# Designing a minibinder for PhnG

The target is PhnG from Actinomycetes, a protein of the C-P lyase system that bacteria use to break down phosphonates.

Target sequence: MDASSASRREWLRVLAMADPSRLSAEWDRWLLKPEVEAVRGPETGLVMVRGRIGAGGDRFNMGEATVSRATLRLRHPALAAELVGEAHVLGSDTRHAWLAAVFDGLLSDDGQRADVLRTVVEPLRAEQEQRDARRRGEASGTRVDFFTMARETS

Starting binder, 63 residues: PNYFYIDFRSGGLVIVFILDENGDHVNVIIPDVPPDQKYVTIELPDGREVTVEIMDEDDFFPR

The two are predicted to dock like this:
Amino acid sequence: MDASSASRREWLRVLAMADPSRLSAEWDRWLLKPEVEAVRGPETGLVMVRGRIGAGGDRFNMGEATVSRATLRLRHPALAAELVGEAHVLGSDTRHAWLAAVFDGLLSDDGQRADVLRTVVEPLRAEQEQRDARRRGEASGTRVDFFTMARETS
Amino acid sequence: PNYFYIDFRSGGLVIVFILDENGDHVNVIIPDVPPDQKYVTIELPDGREVTVEIMDEDDFFPR
């Protein structure tokens, strides 16, 4: 497995789950401001939520949820080449998708990657890990605002 | 199993959002998946593996 590919999987996850206000603040402070061209989106779509009941059971359509995406092309004289960033986030926040895609693009550049990992991705990952640990310790961890459209349970 | 999921191919990525009944979710975004690959296997936080069929992006963005 390519080490770059494994790293990209992780930062795509972290960026998609990040607080968009944190991404916005980091973008506002980012000194290198490339020209950004939208190749696709930013846009929102409806996706089928599928369920799986029992081992070996049939898959069932459980409803629909919203996904936002963006594919961006980045250009700047300080970058060795044109960069492409992509993002997909659950929900309707197309700005979140845009911000995540920009940082994904910068992370694909050998010159920018270390700084983005250190200042953006790693702090966000740590916050997400803290939140996940607290949620695992709570008796009631159900989130209603996301799942109301997608799921009916007993 | 007590999981719900969204999975699709988009722009060379395979996107898998897995939702458990407690409201927790796992985002797995996999780059460089071959275009003829039809299934992907991912590991859940509890150690179980889930194999899901990759759907086309046209089902999500019908433009």

The site spans target strands carrying V47, V67, H88 and L90, a loop from V49 to G54, and a helix bearing R9, R13 and M17. Its nonpolar side chains lie among arginines such as R50, R52 and R69.

All structures and binding effects here are computed estimates, untested by experiment. Each trial changes binder residues in the current lead, the best design so far, and is compared with it.

## Y3->Q, F4->T, G23->M

Binder Y3 shares a backbone hydrogen bond with target R52, while F4 rests on target G51 and G23 grazes target R143. What happens with glutamine, threonine and methionine in their places?

Predicted affinity is lower. Q3 keeps the bond, but T4 only brushes the target loop and M23 finds no steady partner. The smaller side chain at position 4 may cover too little surface.

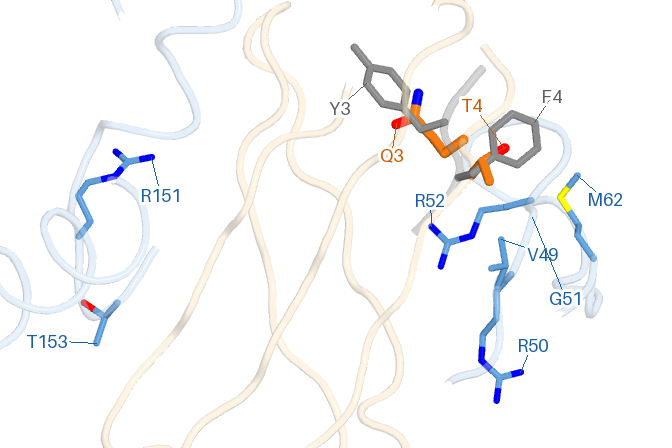
F4->T and Y3->Q, with old side chains gray, new ones orange, and target residues including G51 and R52 blue. Here and below, any dashes link polar atoms that lie close in one sampled model; the description keeps to bonds found in a majority of the models.

## F8->L, V50->A

F8, on the binder's first strand, lies against target V67 and H88; binder V50 has no steady contact. How do smaller nonpolar residues fare?

The pair is computed to be favorable and enters the current lead. In a shifted pose, L8 meets target V47 and V67, and A50 grazes target R52. Leucine may fit these valines better than a rigid ring.

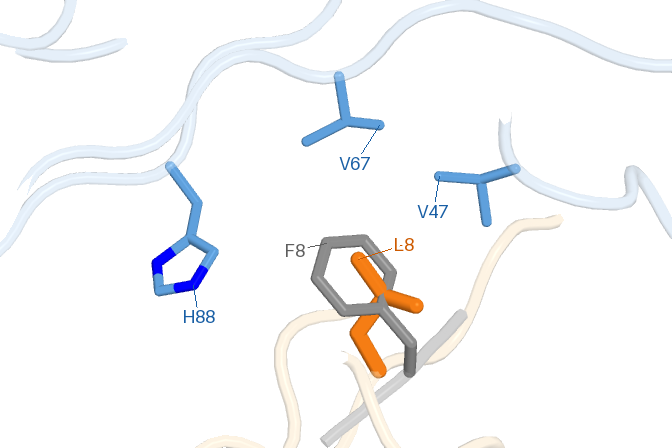
F8->L beside target V47, V67 and H88.

## F4->L, R48->A

Binder F4 now rests on target V49, and R48 brushes target G54. What do leucine and alanine do here?

The modelled interaction gets weaker. L4 contacts target V49 and M62, but A48 has no partner and binder N2 leaves target I53. These small differences offer no clear explanation.

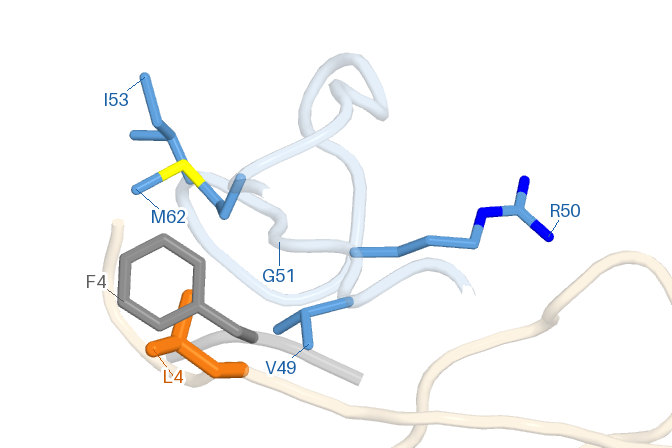
F4->L near target V49, I53 and M62.

## P31->W, G47->F, F61->R

Binder P31 contacts target R9, while G47 has no steady partner. The binder's loop residue F61 covers target E43, T44, G45, V67 and R69. What follows from adding two rings and trading this one for arginine?

Predicted affinity is far lower. The pose moves, and W31 and F47 only skim the target. R61 gains a backbone bond to target L46 and a salt bridge to target E64, which probably cannot replace the ring's broad packing.

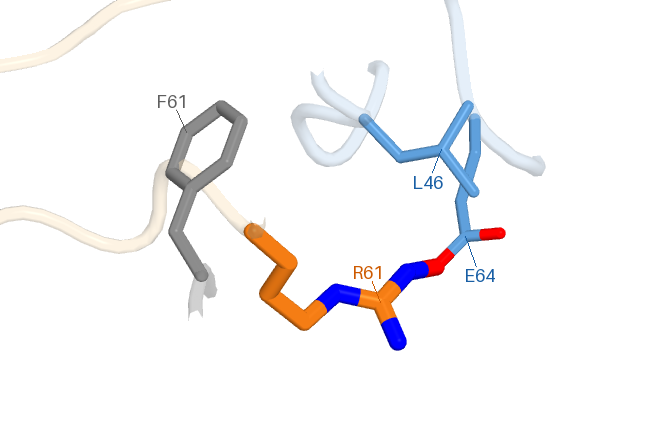
F61->R with target L46 and E64, the old binder overlaid on the new pose.

## Y5->W, L44->I, F60->I

Binder Y5 lies against target R50 and R52, L44 has no steady contact, and F60 covers target L46, V47 and M48. Are other large or nonpolar residues interchangeable with these?

The changes are expected to reduce affinity greatly. In a shifted pose, W5 keeps its partners and I44 grazes target F146, but I60 retains only target V47. Reduced coverage there is a plausible cause.

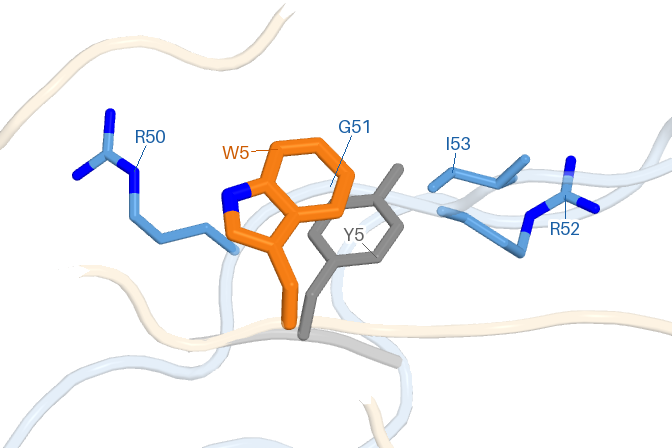
Y5->W beside target R50, G51, R52 and I53.

## D46->L, E53->H

The binder's loop residue D46 has no steady partner, whereas E53, on its fifth strand, forms a salt bridge with target R50. What if both acids go?

The modelled interaction gets much weaker. The pose shifts, binder L46 makes no lasting contact, and H53 merely brushes target R59. Removing negative charge near these arginines probably hurts.

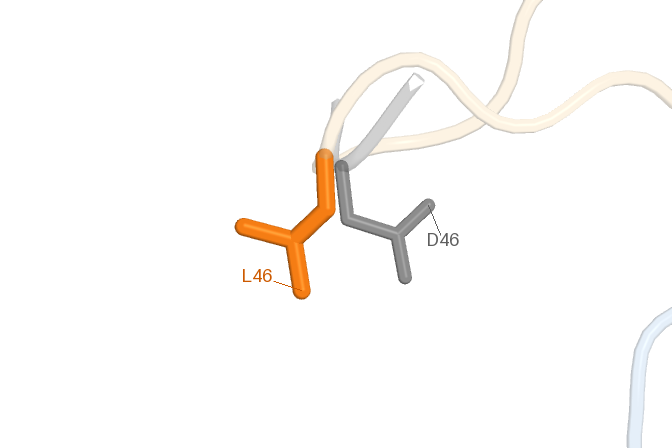
D46->L, the old binder overlaid on the new pose, with no target residue close enough to draw.

## I15->Q, D24->Y, F60->L

Binder I15 rests on target H88, D24 pairs with target R135, and F60 spans target L46 to M48. How does the design respond to glutamine, tyrosine and leucine?

Predicted affinity is far lower, and no reliable pose emerges. Losing a charge pair while altering two packing residues may be responsible, but the effects cannot be separated.

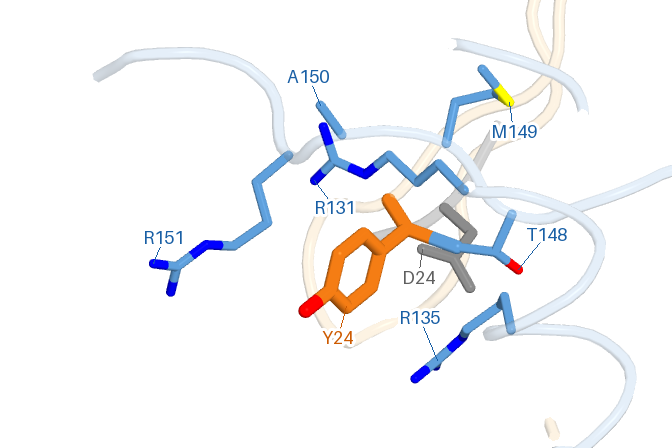
D24->Y near target R131, R135 and M149.

## L19->A, D58->E

Binder L19 touches target L90, and D58 forms a salt bridge with target R69. What comes of shortening the first and lengthening the second?

The pair is computed to be strongly unfavorable, leaving the binder's placement uncertain. Glutamate preserves the charge, so lost leucine packing is a reasonable suspect, though the acid's reach could also matter.

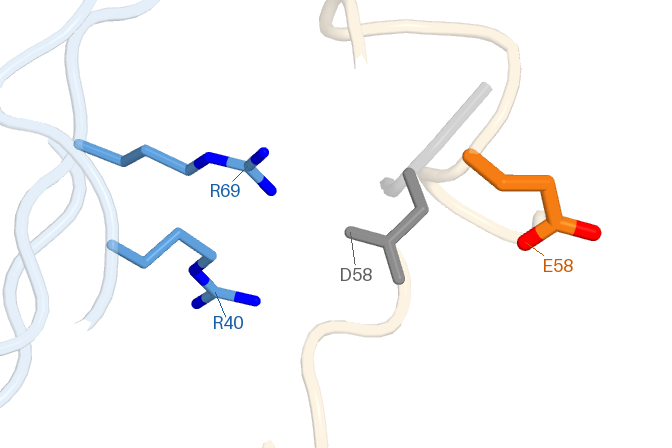
D58->E with target R40 and R69.

## I15->V, H25->P, I29->Y

Binder I15 contacts target H88, H25 contacts target L90, and I29 meets target R9 and L12. Do valine, proline and tyrosine make a difference?

Predicted affinity is about the same, so the current lead stays. V15 and P25 keep their partners in a shifted pose, while Y29 loses the helix. A new hydrogen bond from binder S10 to target H88 may help compensate.

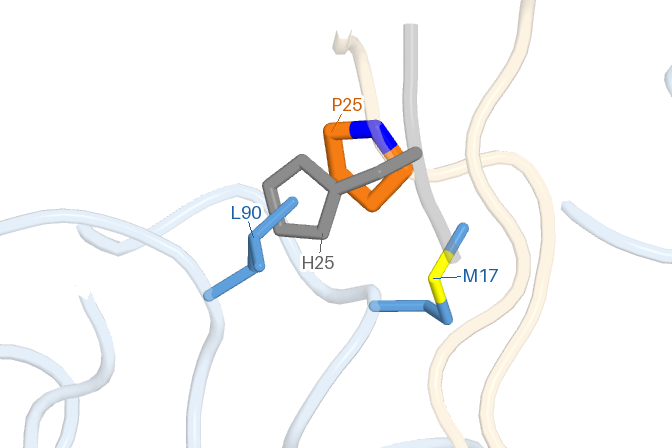
H25->P near target M17 and L90, the old binder overlaid on the new pose.

## L8->K, F17->Y

Binder L8 sits on target V47 and V67, while F17, on the second strand, covers target V67, H88, V89 and L90. What does adding a charge and a hydroxyl do?

The modelled interaction gets far weaker. K8 has no steady contact, and Y17 bonds to the backbone of target H88 but leaves V67 and V89. The shifted binder also loses Y5's backbone bond to target R50. This patch probably accommodates polar groups poorly.

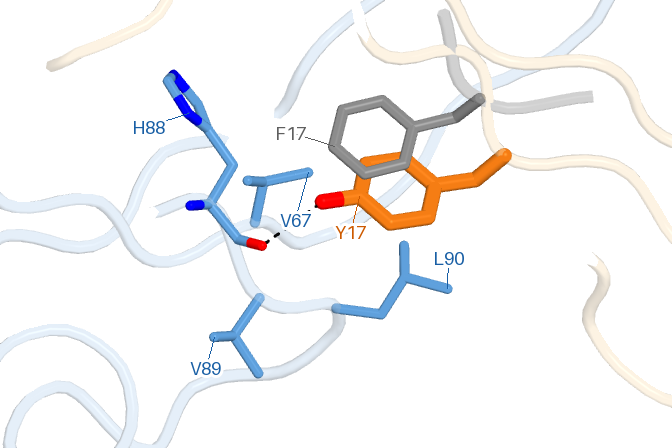
F17->Y with target V67, H88, V89 and L90.

## S10->N, I15->H, F17->T

Binder S10 grazes target R40, E86 and H88, while binder I15 and F17 both press against that histidine. Would asparagine, histidine and threonine suit this area?

They are expected to reduce affinity sharply, and the pose cannot be confidently assigned. Stripping two nonpolar side chains from the second strand is a likely reason.

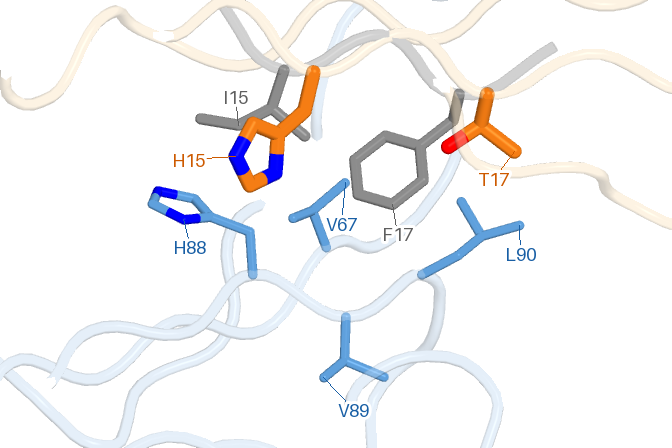
F17->T and I15->H near target V67, H88 and L90, the variant overlaid on the earlier pose.

## I6->D, F61->L

Binder I6 contacts target V47 and V49, and F61 covers the patch around target G45. How do aspartate and leucine compare?

Predicted affinity is much lower, with no dependable pose. Burying an acid against valines is probably costly, and leucine may cover less than the ring does.

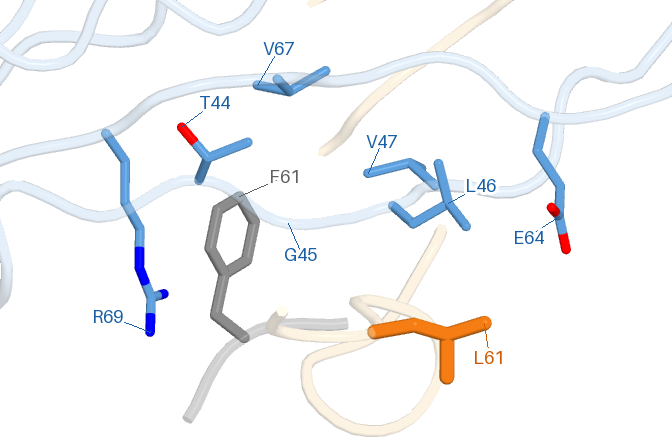
F61->L near target G45, V67 and R69, the variant overlaid on the earlier pose.

## E43->K, A50->D

Binder E43, on the fourth strand, has no steady partner, and A50 brushes target R52. What happens when one charge is reversed and another added?

The modelled interaction gets stronger, and both changes join the current lead. The pose shifts, with D50 forming salt bridges to target R52 and R59, and binder T51 making a backbone hydrogen bond to the latter. Since K43 has no steady contact, these bonds are the likelier explanation.

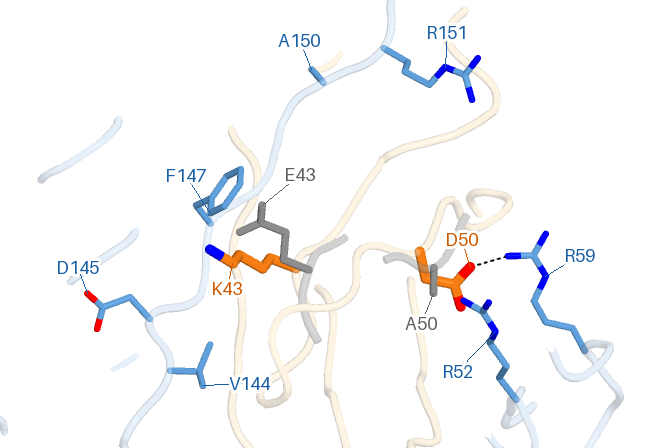
A50->D and E43->K, with target residues including R52, R59 and D145.

## V40->M, K43->I

Neither V40 nor K43 of the binder touches the target steadily. Does it matter if they become methionine and isoleucine?

The pair is computed to be highly unfavorable. M40 gains no partner, I43 skims target V144 and F146, and binder I29 leaves target R9. The contacts do not explain so large an effect.

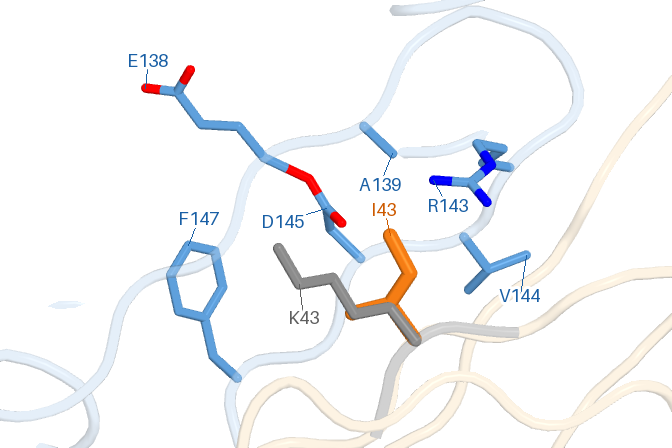
K43->I near target R143, V144 and D145.

## I15->T, D46->E

Binder I15 leans on target H88, while D46 has no lasting contact. What do a hydroxyl and a longer acid bring?

Predicted affinity is far lower. T15 still touches target H88 and adds a hydrogen bond, but binder D58 loses a salt bridge to target R40. The new bond may not repay the cost of taking a hydroxyl out of water.

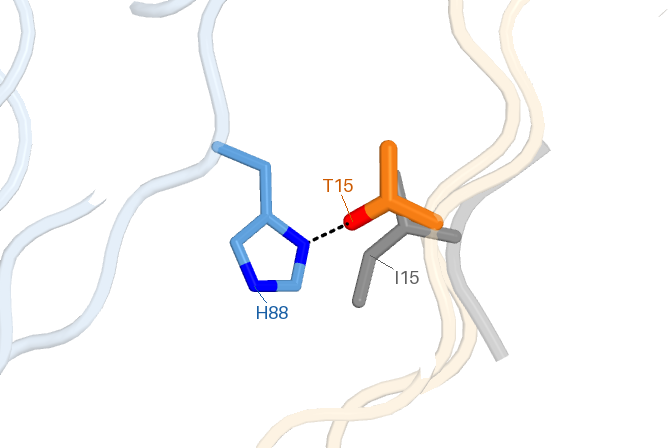
I15->T beside target H88.

## L44->K, F61->Q

Binder L44 lacks a steady partner, and F61 lies across target E43 to G45, V67 and R69. How do long polar side chains perform?

They are expected to reduce affinity substantially. K44 gains no contact, and Q61 makes only a backbone bond to target L46. Binder F60 moves onto part of the vacated patch as the pose shifts, apparently without making up the loss.

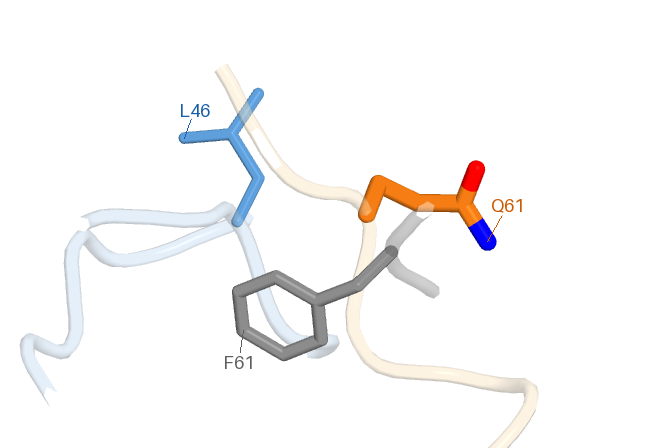
F61->Q with target L46, the old binder overlaid on the new pose.

## I15->S, V28->W

Binder I15 contacts target H88; V28, on the third strand, has no steady partner. What if one shrinks and the other grows?

The modelled interaction gets weaker. S15 touches and hydrogen-bonds to target H88, W28 finds no partner, and the shifted pose separates binder L8 from target V47. Position 15 may prefer a nonpolar side chain.

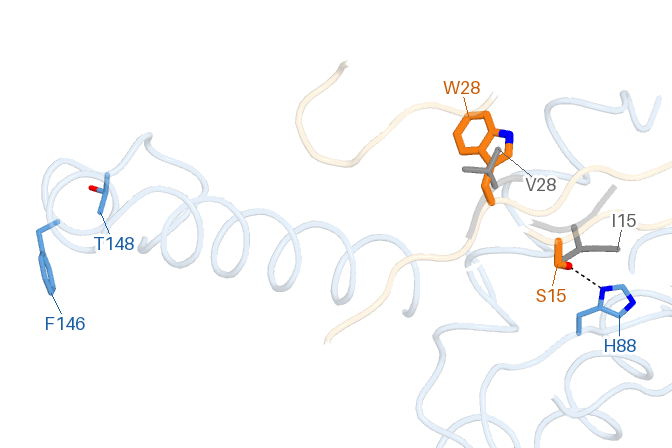
I15->S and V28->W with target H88, F146 and T148.

## F4->Y, Y5->M, P45->A

Binder F4 now touches target M62, Y5 lies on target R50 and G51, and P45 has no steady contact. Where do tyrosine, methionine and alanine take the design?

The set is computed to be unfavorable. Y4 adds target V49 and G51, and A45 bonds to the backbone of target R143. However, M5 retains only its backbone bond to target R50, and binder E53 loses its salt bridge there. Looser contact with that arginine may outweigh the gains.

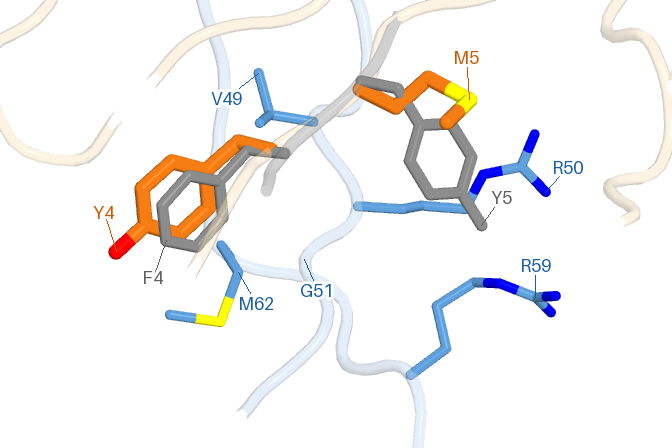
F4->Y and Y5->M near target V49, R50, G51 and M62.

## N27->V, I42->V, D50->A

Binder N27 touches target M17, I42 has no steady partner, and D50 pairs with target R52 and R59. What results from two valines and an alanine?

Predicted affinity is higher, and all three changes are kept. V27 contacts target R13, A16 and M17, A50 meets target I53, and V42 has no partner. Broader packing on the helix and loop may more than offset the lost salt bridges.

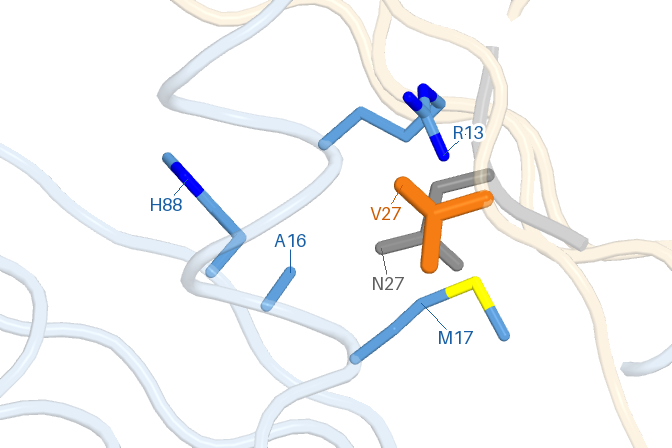
N27->V with target R13, A16, M17 and H88.

## The resulting design

The best design carries F8->L, N27->V, I42->V, E43->K and V50->A. Its interface is confidently modelled, and its predicted affinity is far higher than the starting binder's.

Final sequence: PNYFYIDLRSGGLVIVFILDENGDHVVVIIPDVPPDQKYVTVKLPDGREATVEIMDEDDFFPR

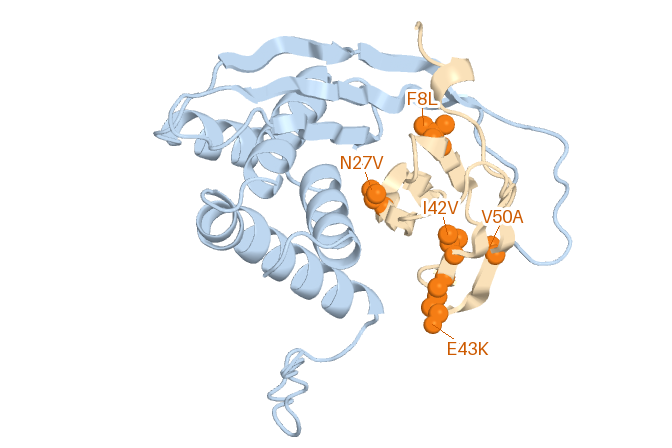
The whole final complex, with the target pale blue, the binder pale orange, and side chains that differ from the start as orange spheres.

## What PhnG wants from a binder

Every trial combines changes, so preferences at single positions are inferences. The predictions favor nonpolar binder residues on the target's strands: I6 and L8 against target V47 and V67, isoleucine or valine at 15 against target H88, and F17 and L19 by target L90. They also favor keeping the rings of binder F60 and F61, and placing valine at 27 against the target helix.

Along the target loop, the favored binder keeps F4 and Y5, with Y5 bonded to the backbone of target R50. Binder acids D24, E53 and E57/D58 pair with target R135, R50 and R69, respectively. Position 50 accommodates alanine or aspartate, depending on the accompanying changes.

The predictions argue against charges at binder positions 6 and 8, polar replacements at 15 and 17, and nonaromatic residues at 60 and 61. On this surface, they generally favor preserving broad nonpolar packing over trading it for a new hydrogen bond.